# Fitting a nanobody to a helical face of RecX

The site on the regulatory protein RecX, from Gammaproteobacteria, posed a problem of mixed chemistry. Its helices and loops placed leucines, alanines and tyrosines beside glutamates and arginines, so a binder had to cover nonpolar surface while accommodating charges that prefer water. All structures and outcomes here were computed, and none rests on a binding measurement.

The target sequence: MSSPSIHASPPADSDADDSAERYQRAYASALRLLARREHSVLELRHKLTARSVDAALIERVLVELLDSNLLSDARFTEVYVRGRFERGYGPARIRAELRERGIGDELVQPALEALADDWIASAVRQHSKRFGGGCPDDYRERARQMRFLQQRGFSGEQIRAVLATAGDR

The starting nanobody: QVQLQESGGGLVQAGGSLRLSCAASGTISKINLMGWYRQAPGKERELVAGITSKGTTIYADSVKSRFTISRDNAKNTVYLQMNSLKPEDTAVYYCAAIVARSSLVWYWGQGTQVTVSS

The predicted pose of the binder on its target:
């Protein structure tokens, strides 16, 4: 026989109801987030934690969303890569951003490789947009243009290909 | 692609009941979740109830124990039994279906008005 506090007794009659209600609110909150866009598992966990959802409830919600395919790191990765590519970011930056969002190389690498034939063309578009397609006249301007493309996340090989096209003279 | 057709809305006195239906048709792959959202004038569309392909049900706090969602898988139809209706339940109710493809695709019905008079 346990002897807790002066008013303590068996768990309250409504504990199961309260837990079910908290689960339902957490699930509805997750659906609201997913209605706006895809999330990684890590992103969604963080957002639910920030909304003061109990950790055990969060994991139960995540398991159900994964089981019903309403949440998918693979699908998130594909959508994320496509969106960032379209906004002119290169593969190195996209990989780093996905790593921060809990996506491992087993998903990242194939998604980036699906665009293998498009990275240089994307870098050319970003270069033309920023510099008007101009060929760098000296080493300082060349370094400036390389730094811009590097900060966008393009590889050295891709950057050199872009500048070789601009320097066709 | 999926088309959703709602029915069953209308005017009812407070304390009354309504049953909404939503039938899905078209190119039907596995529907990962079907459910009901509602939108009152000037407010955001909010979840009322949902049921997953595995049968897990979800309810908003404001409708728990008063509303019941159910599904007829053979007909790709979900129902929302709404009991003990209150004036604050007045809204346009939209059927929703979520299909996971290369991305999550959300399909919406045209909506059915539910008006609860005091």
């Amino acid at each position: 026989m346990s002897s807790p506090s002066i008013h303590a007794s068996p768990p309250a009659d409504s504990d199961a109801d309260d837990s079910a209600e908290r689960y339902q609110r957490a699930y509805a909150s997750a659906l609201r987030l997913l209605a706006r866009r895809e999330h990684s598992v890590l992103e969604l966990r963080h957002k639910l934690t920030a909304r003061s959802v109990d950790a055990a409830l969060i994991e139960r919600v995540l398991v159900e969303l994964l089981d019903s395919n309403l949440l998918s790191d693979a699908r998130f990765t594909e959508v994320y890569v496509r969106g960032r590519f379209e906004r002119g970011y290169g593969p190195a930056r996209i990989r780093a951003e996905l790593r921060e969002r809990g996506i491992g190389d087993e998903l990242v690498q194939p998604a980036l490789e699906a665009l293998a034939d498009d990275w240089i063309a994307s870098a050319v578009r970003q270069h033309s947009k920023r510099f008007g397609g101009g060929c760098p006249d000296d080493y300082r301007e060349r370094a400036r243009q390389m730094r811009f493309l590097q900060q966008r996340g393009f590889s050295g090989e891709q950057i050199r290909a872009v500048l070789a096209t601009a320097g066709d003279r | 692609q999926v088309q959703l057709q709602e029915s069953g809305g209308g005017l009812v006195q407070a304390g009354g009941s309504l049953r909404l239906s939503c039938a899905a048709s078209g190119t039907i792959s596995k529907i990962n979740l079907m459910g009901w959202y509602r939108q009152a004038p000037g407010k955001e569309r909010e979840l009322v109830a949902g049921i997953t392909s595995k049968g897990t049900t979800i309810y908003a706090d404001s409708v728990k124990s008063r509303f019941t969602i159910s599904r007829d898988n053979a007909k790709n139809t979900v129902y929302l039994q709404m009991n003990s209706l209150k004036p604050e339940d007045t809204a346009v109710y939209y059927c929703a279906a979520i299909v996971a493809r290369s991305s999550l695709v959300w399909y919406w019905g045209q909506g059915t008005q539910v008006t609860v008079s005091s």

Numbering runs sequentially along each chain, without an antibody scheme. Every replacement was made in the binder, on the best design so far, called the current lead.

## Round 1: proline in place of Ser103, phenylalanine in place of Leu104

The Pro103/Phe104 variant was predicted to bind far more weakly than the starting design, which remained the lead. In the binder's CDR3 loop, Ser103 had been peripheral, while Leu104 lay against target Glu38, Leu70 and Arg75 and hydrogen-bonded to Glu38 through its backbone. The variant could not be placed reliably. Proline restricts a backbone and phenylalanine adds bulk; either might have disturbed the loop.

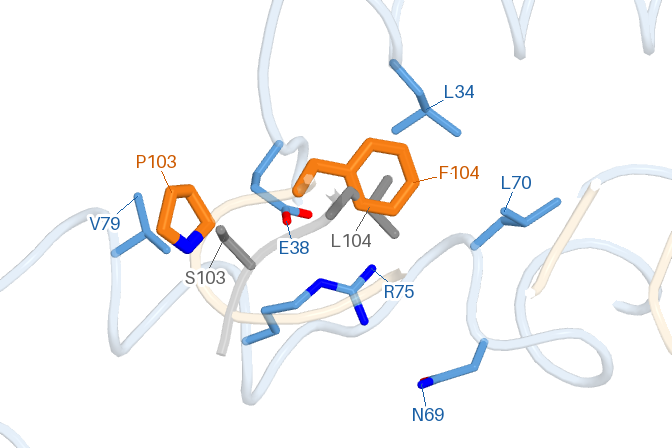
Pro103 and Phe104 near target Glu38, Leu70 and Arg75, with old side chains gray, new ones orange and target residues blue. In every panel, a dashed line is a polar contact in that particular model; the text counts only contacts that most of the models share.

## Round 2: valine in place of Ser102, phenylalanine in place of Trp106

With Val102 and Phe106, the modelled binder held the target more tightly and became the current lead. CDR3 position 102 only grazed target Arg75 and Val79, before and after. Trp106, also in CDR3, had rested on target Ala35, whereas phenylalanine reached Leu34 too. The smaller ring plausibly suited this nonpolar patch, though the gain belonged to the pair.

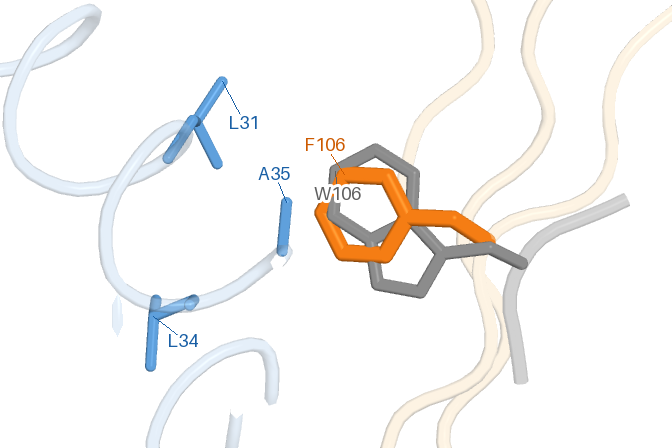
Phenylalanine in place of Trp106, beside target Leu31, Leu34 and Ala35.

## Round 3: lysine in place of Tyr59, leucine in place of Ala100

The call for Lys59 with Leu100 was a large drop in predicted binding, and both were discarded. CDR2 position 59 kept its backbone hydrogen bond to target Gln24. In CDR3, Ala100 had skimmed target Asn69 and Arg75, and leucine pressed against Arg75. Meanwhile binder Thr56 lost its hydrogen bond to target Glu64. These changes did not readily explain so large a loss.

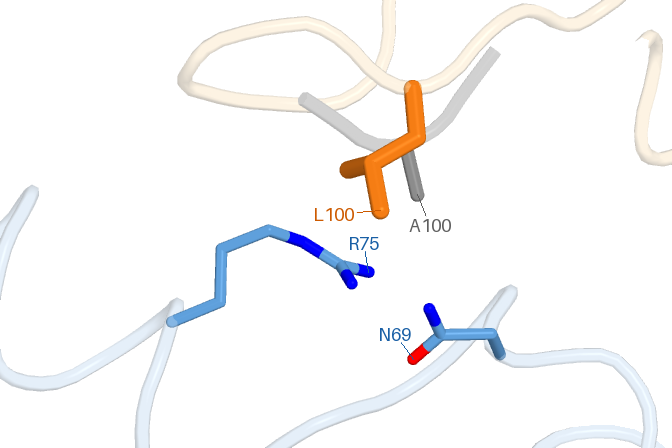
Leucine in place of Ala100, beside target Asn69 and Arg75.

## Round 4: leucine in place of Thr52, histidine in place of Ser103

The Leu52/His103 variant was expected to show weaker binding than the current lead and was dropped. In CDR2, Thr52 had touched target Ser68; leucine extended to Glu64 as well, while binder Thr56 lost both its packing and its hydrogen bond there. Leucine may have crowded out a polar partner of the carboxylate. His103 stayed peripheral, and binder Ala100 gained contact with target Asn69.

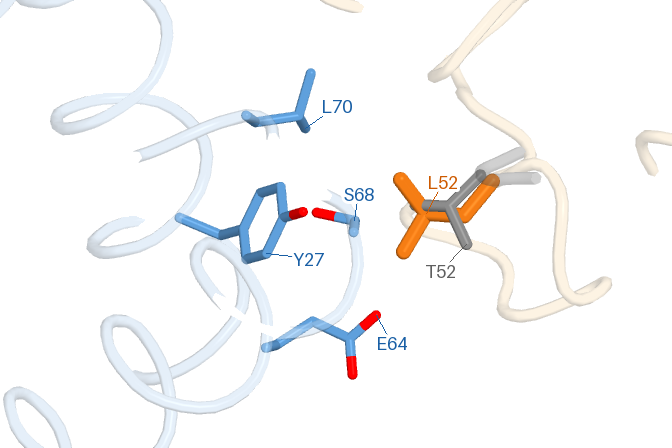
Leucine in place of Thr52, near target Glu64 and Ser68.

## Round 5: leucine in place of Ile58, lysine in place of Leu104

Carrying Leu58 and Lys104, the binder gripped far more loosely in the prediction, so the lead stood. Ile58, in CDR2, had lain against target Tyr27, and Leu104 against target Leu34, Leu70 and Arg75. No dependable arrangement emerged for the variant. Lysine may have brought unwelcome charge among the leucines and beside Arg75, but the change at 58 could also have contributed.

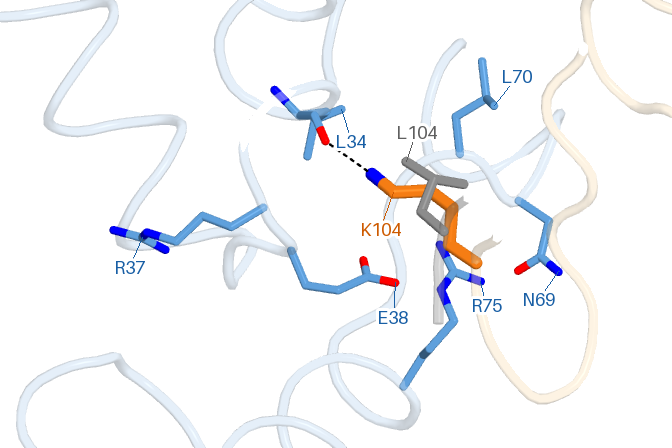
Lysine in place of Leu104, near target Leu34, Glu38, Leu70 and Arg75.

## Round 6: glutamine in place of Ile58, tyrosine in place of Leu104

For Gln58 with Tyr104, computed binding was sharply down, and neither was kept. The modelled complex was too uncertain to reveal new contacts. Glutamine made the partner of target Tyr27 polar, while tyrosine asked the space by target Leu34 and Leu70 to accept a larger, flat side chain. Either could have spoiled the fit.

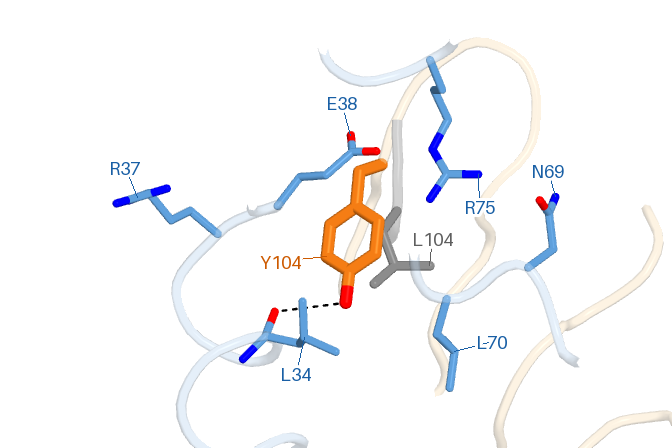
Tyrosine in place of Leu104, near target Leu34, Glu38, Leu70 and Arg75.

## Round 7: leucine in place of Thr56, tryptophan in place of Val102

The Leu56/Trp102 variant was predicted to show weaker binding, leaving the lead unchanged. In CDR2, leucine still touched target Glu64 but lacked the hydroxyl with which Thr56 had hydrogen-bonded to it, a plausible cost. Trp102, despite its size, only brushed target Arg75 and Val79, as valine had. Binder Ala100 gained contact with target Asn69.

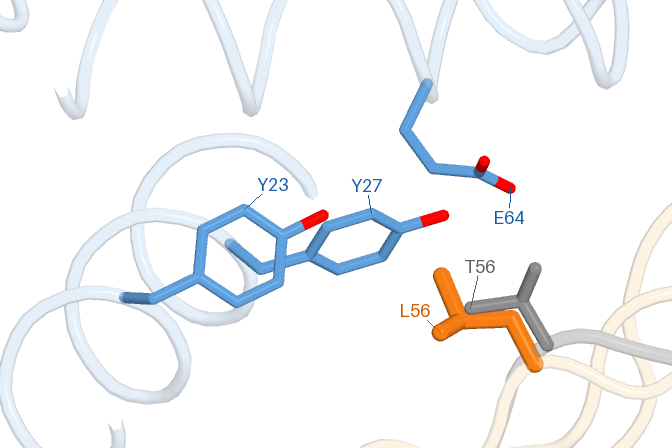
Leucine in place of Thr56, near target Tyr23, Tyr27 and Glu64.

## Round 8: arginine in place of Ala100, aspartate in place of Leu104

With Arg100 and Asp104, the binder was modelled as holding far more loosely and was set aside. It found no trustworthy position on the target. Arginine brought positive charge to where alanine had skimmed target Arg75, and aspartate replaced leucine's nonpolar contacts with a carboxylate near target Glu38. Repulsion or the cost of burying charge might have mattered at either position.

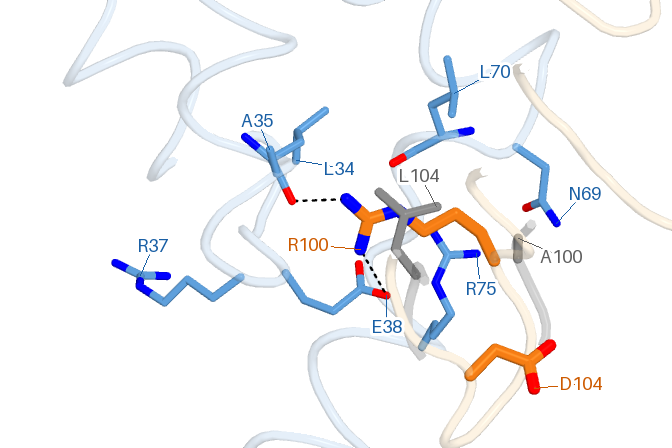
Arg100 and Asp104 near target Glu38, Asn69, Leu70 and Arg75.

## Round 9: glutamine in place of Ile58, methionine in place of Phe106

The prediction for Gln58 with Met106 was that binding fell steeply, and the lead was retained. Glutamine still lay against target Tyr27, though with a more polar surface than isoleucine. Methionine lost phenylalanine's contact with target Leu34 and scarcely reached Ala35. A flexible chain perhaps covered that patch less well than a ring, but the two effects were not separated.

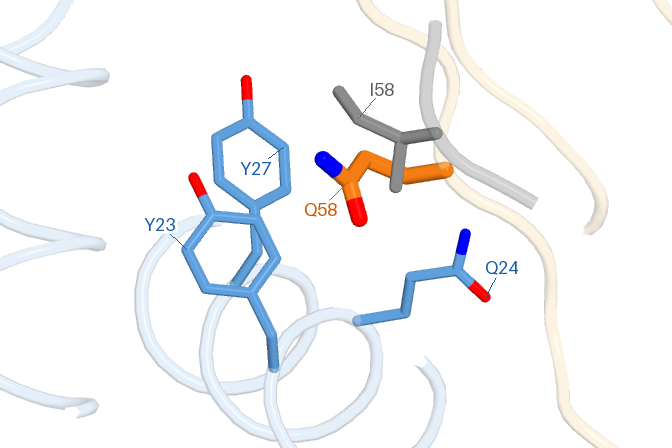
Glutamine in place of Ile58, near target Tyr23, Gln24 and Tyr27.

## Round 10: tyrosine in place of Phe106

The Tyr106 variant was expected to bind more weakly than the current lead, so phenylalanine stayed. Tyrosine kept the contact with target Ala35 but lost Leu34, and a new hydrogen bond from binder Thr52 to target Glu64 did not compensate. The added hydroxyl probably kept the ring from settling against the nonpolar patch.

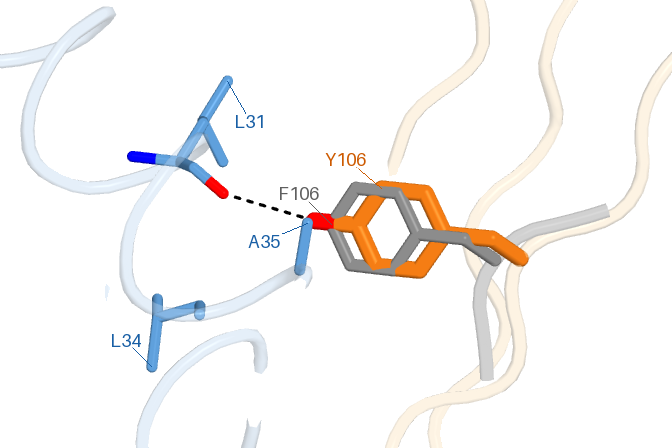
Tyrosine in place of Phe106, beside target Leu31, Leu34 and Ala35.

## Round 11: phenylalanine in place of Asn32, serine in place of Leu104

Given Phe32 and Ser104, the binder attached far more loosely in the model, and both were rejected. In CDR1, Asn32 had hydrogen-bonded to the backbone of target Ser68 and touched Leu70. The variant's placement was uncertain, but phenylalanine's side chain could not make that bond, and serine offered little of Leu104's nonpolar surface.

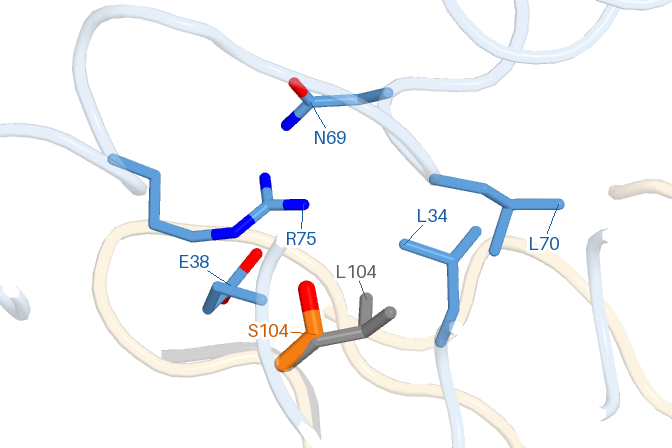
Serine in place of Leu104, overlaid on the earlier design's pose near target Leu34, Glu38, Leu70 and Arg75.

## Round 12: methionine in place of Leu33, lysine in place of Ser103

The call for Met33 with Lys103 was that predicted binding rose, making this the current lead. In the previous lead, CDR1's Leu33 had touched only target Leu70; the longer, flexible methionine also reached Tyr27 and Leu31. Lys103 remained at the margin, so methionine was the likelier contributor, though it was not tested alone. Elsewhere, binder Ala100 gained contact with target Asn69, binder Asn32 lost contact with target Leu70, and binder Thr56 lost its hydrogen bond to target Glu64.

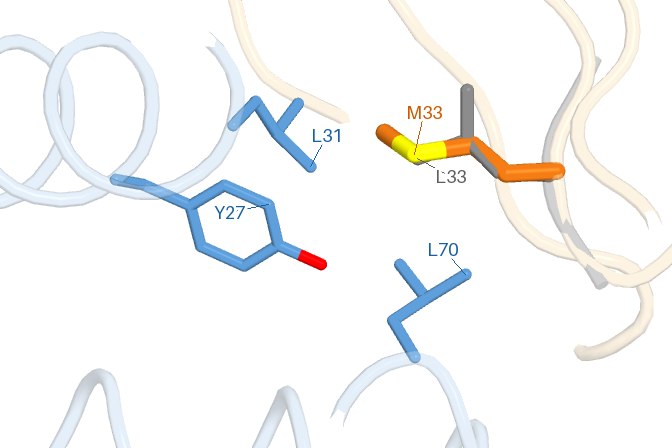
Methionine in place of Leu33, among target Tyr27, Leu31 and Leu70.

## Round 13: glutamine in place of Val102, tryptophan in place of Leu104

The Gln102/Trp104 variant was predicted to show much weaker binding and was not carried forward. It sat on a different part of RecX: Trp104 met target Trp119, Ile120, Phe154 and their neighbours, while Gln102 grazed target Glu157. Tryptophan may have been too large for leucine's place, and its many new contacts did not signal a better complex.

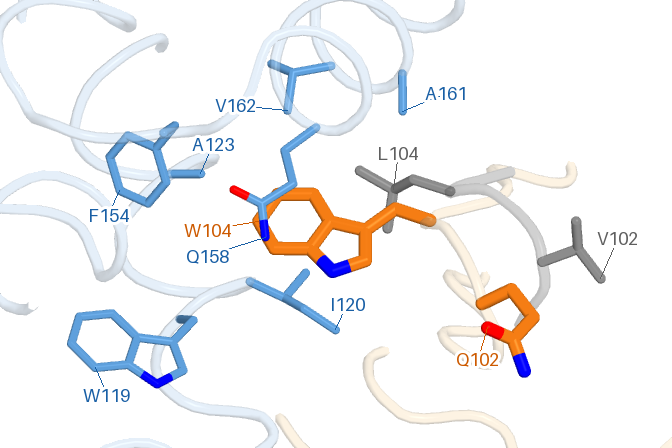
Trp104 and Gln102 near target Trp119, Ile120 and Phe154, with the earlier binder overlaid on the variant's pose.

## Round 14: histidine in place of Ala100, leucine in place of Lys103

With His100 and Leu103, the computed hold on the target was far looser, and the lead survived. No reliable binding geometry was found. Ala100 had fitted against target Asn69, where a ring may have lacked room. Lys103 had only skirted target Glu38, Arg75 and Val79, although a cost from leucine could not be excluded.

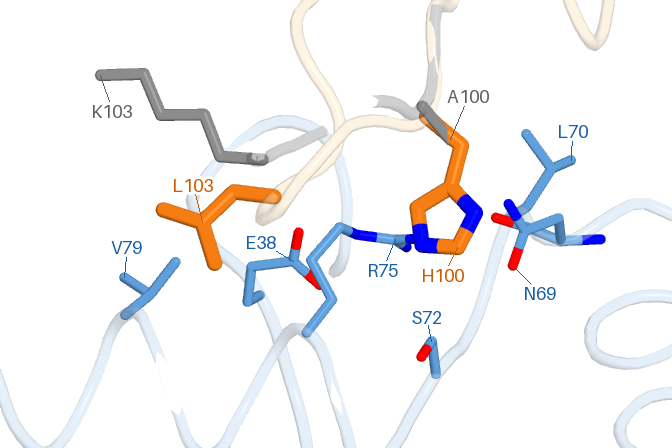
His100 and Leu103, overlaid on the earlier design's pose near target Glu38, Asn69 and Arg75.

## Round 15: serine in place of Thr56

For Ser56, predicted binding was up, and the variant became the current lead. Threonine had been touching target Glu64 without a hydrogen bond, whereas serine formed one. Shedding the methyl group presumably freed the hydroxyl to face the carboxylate.

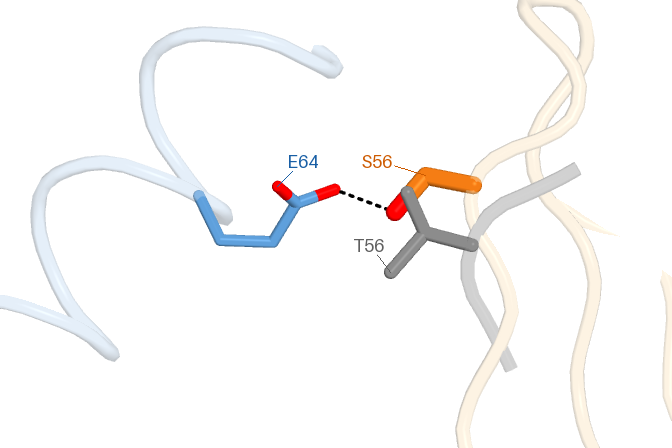
Serine in place of Thr56, beside target Glu64.

## Round 16: tyrosine in place of Phe106

On this lead, the Tyr106 variant was expected to show far weaker binding and was dropped. Phe106 by now covered target Leu31, Leu34 and Ala35, of which tyrosine kept only Ala35. Contacts also shifted around CDR2, where binder Lys54 lost its hydrogen bond to the backbone of target Asp67 and binder Tyr59 regained its backbone bond to target Gln24. The loss may have exceeded that in round 10 because phenylalanine had more contact to give up.

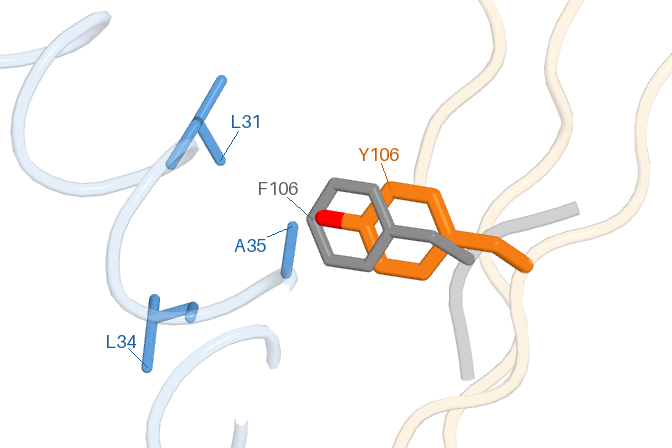
Tyrosine in place of Phe106, near target Leu31, Leu34 and Ala35.

## Round 17: asparagine in place of Phe106

With Asn106, the modelled binder held far more loosely, so phenylalanine was kept. The small polar amide left target Leu31 and Leu34 and hardly met Ala35. Binder Leu104 also lost target Leu34, and binder Ala100 lost target Asn69, suggesting that the ring had helped seat CDR3. A salt bridge between binder Asp61 and target Arg25 did not offset these losses.

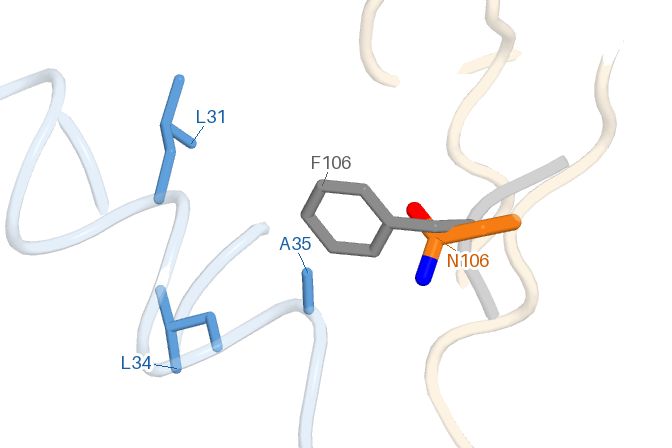
Asparagine in place of Phe106, near target Leu31, Leu34 and Ala35.

## What the target asked of a binder

The best design was the lead from round 15, carrying Met33, Ser56, Val102, Lys103 and Phe106. It was predicted to bind far better than the starting nanobody, with a confidently modelled interface.

Its sequence: QVQLQESGGGLVQAGGSLRLSCAASGTISKINMMGWYRQAPGKERELVAGITSKGSTIYADSVKSRFTISRDNAKNTVYLQMNSLKPEDTAVYYCAAIVARVKLVFYWGQGTQVTVSS

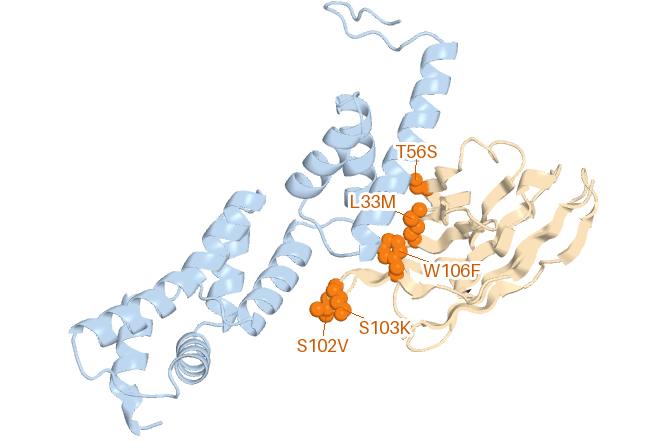
The final complex, with the target pale blue, the binder pale orange and side chains that differ from the start as orange spheres.

The predictions favored a closely fitted nonpolar core: binder Phe106 over target Leu31, Leu34 and Ala35, binder Met33 against target Tyr27, Leu31 and Leu70, and binder Leu104 against target Leu34, Leu70 and Arg75, with its backbone bonded to Glu38. Binder Ile58 extended the packing to target Tyr23 and Tyr27. Single replacements supported phenylalanine over tyrosine or asparagine at 106. Every variant lacking Leu104 fared far worse, as did those lacking Ile58, though each carried a second change.

Around that core, the predictions favored a small hydroxyl at binder position 56 for target Glu64, with binder Asn32 and Lys54 bonding to the target backbone. Binder positions 102 and 103 made little contact and showed no clear preference. The choices to avoid, on this computed evidence, were polar groups at 106, any of the tested departures from leucine at 104 and, more tentatively, added bulk at 52 or 100.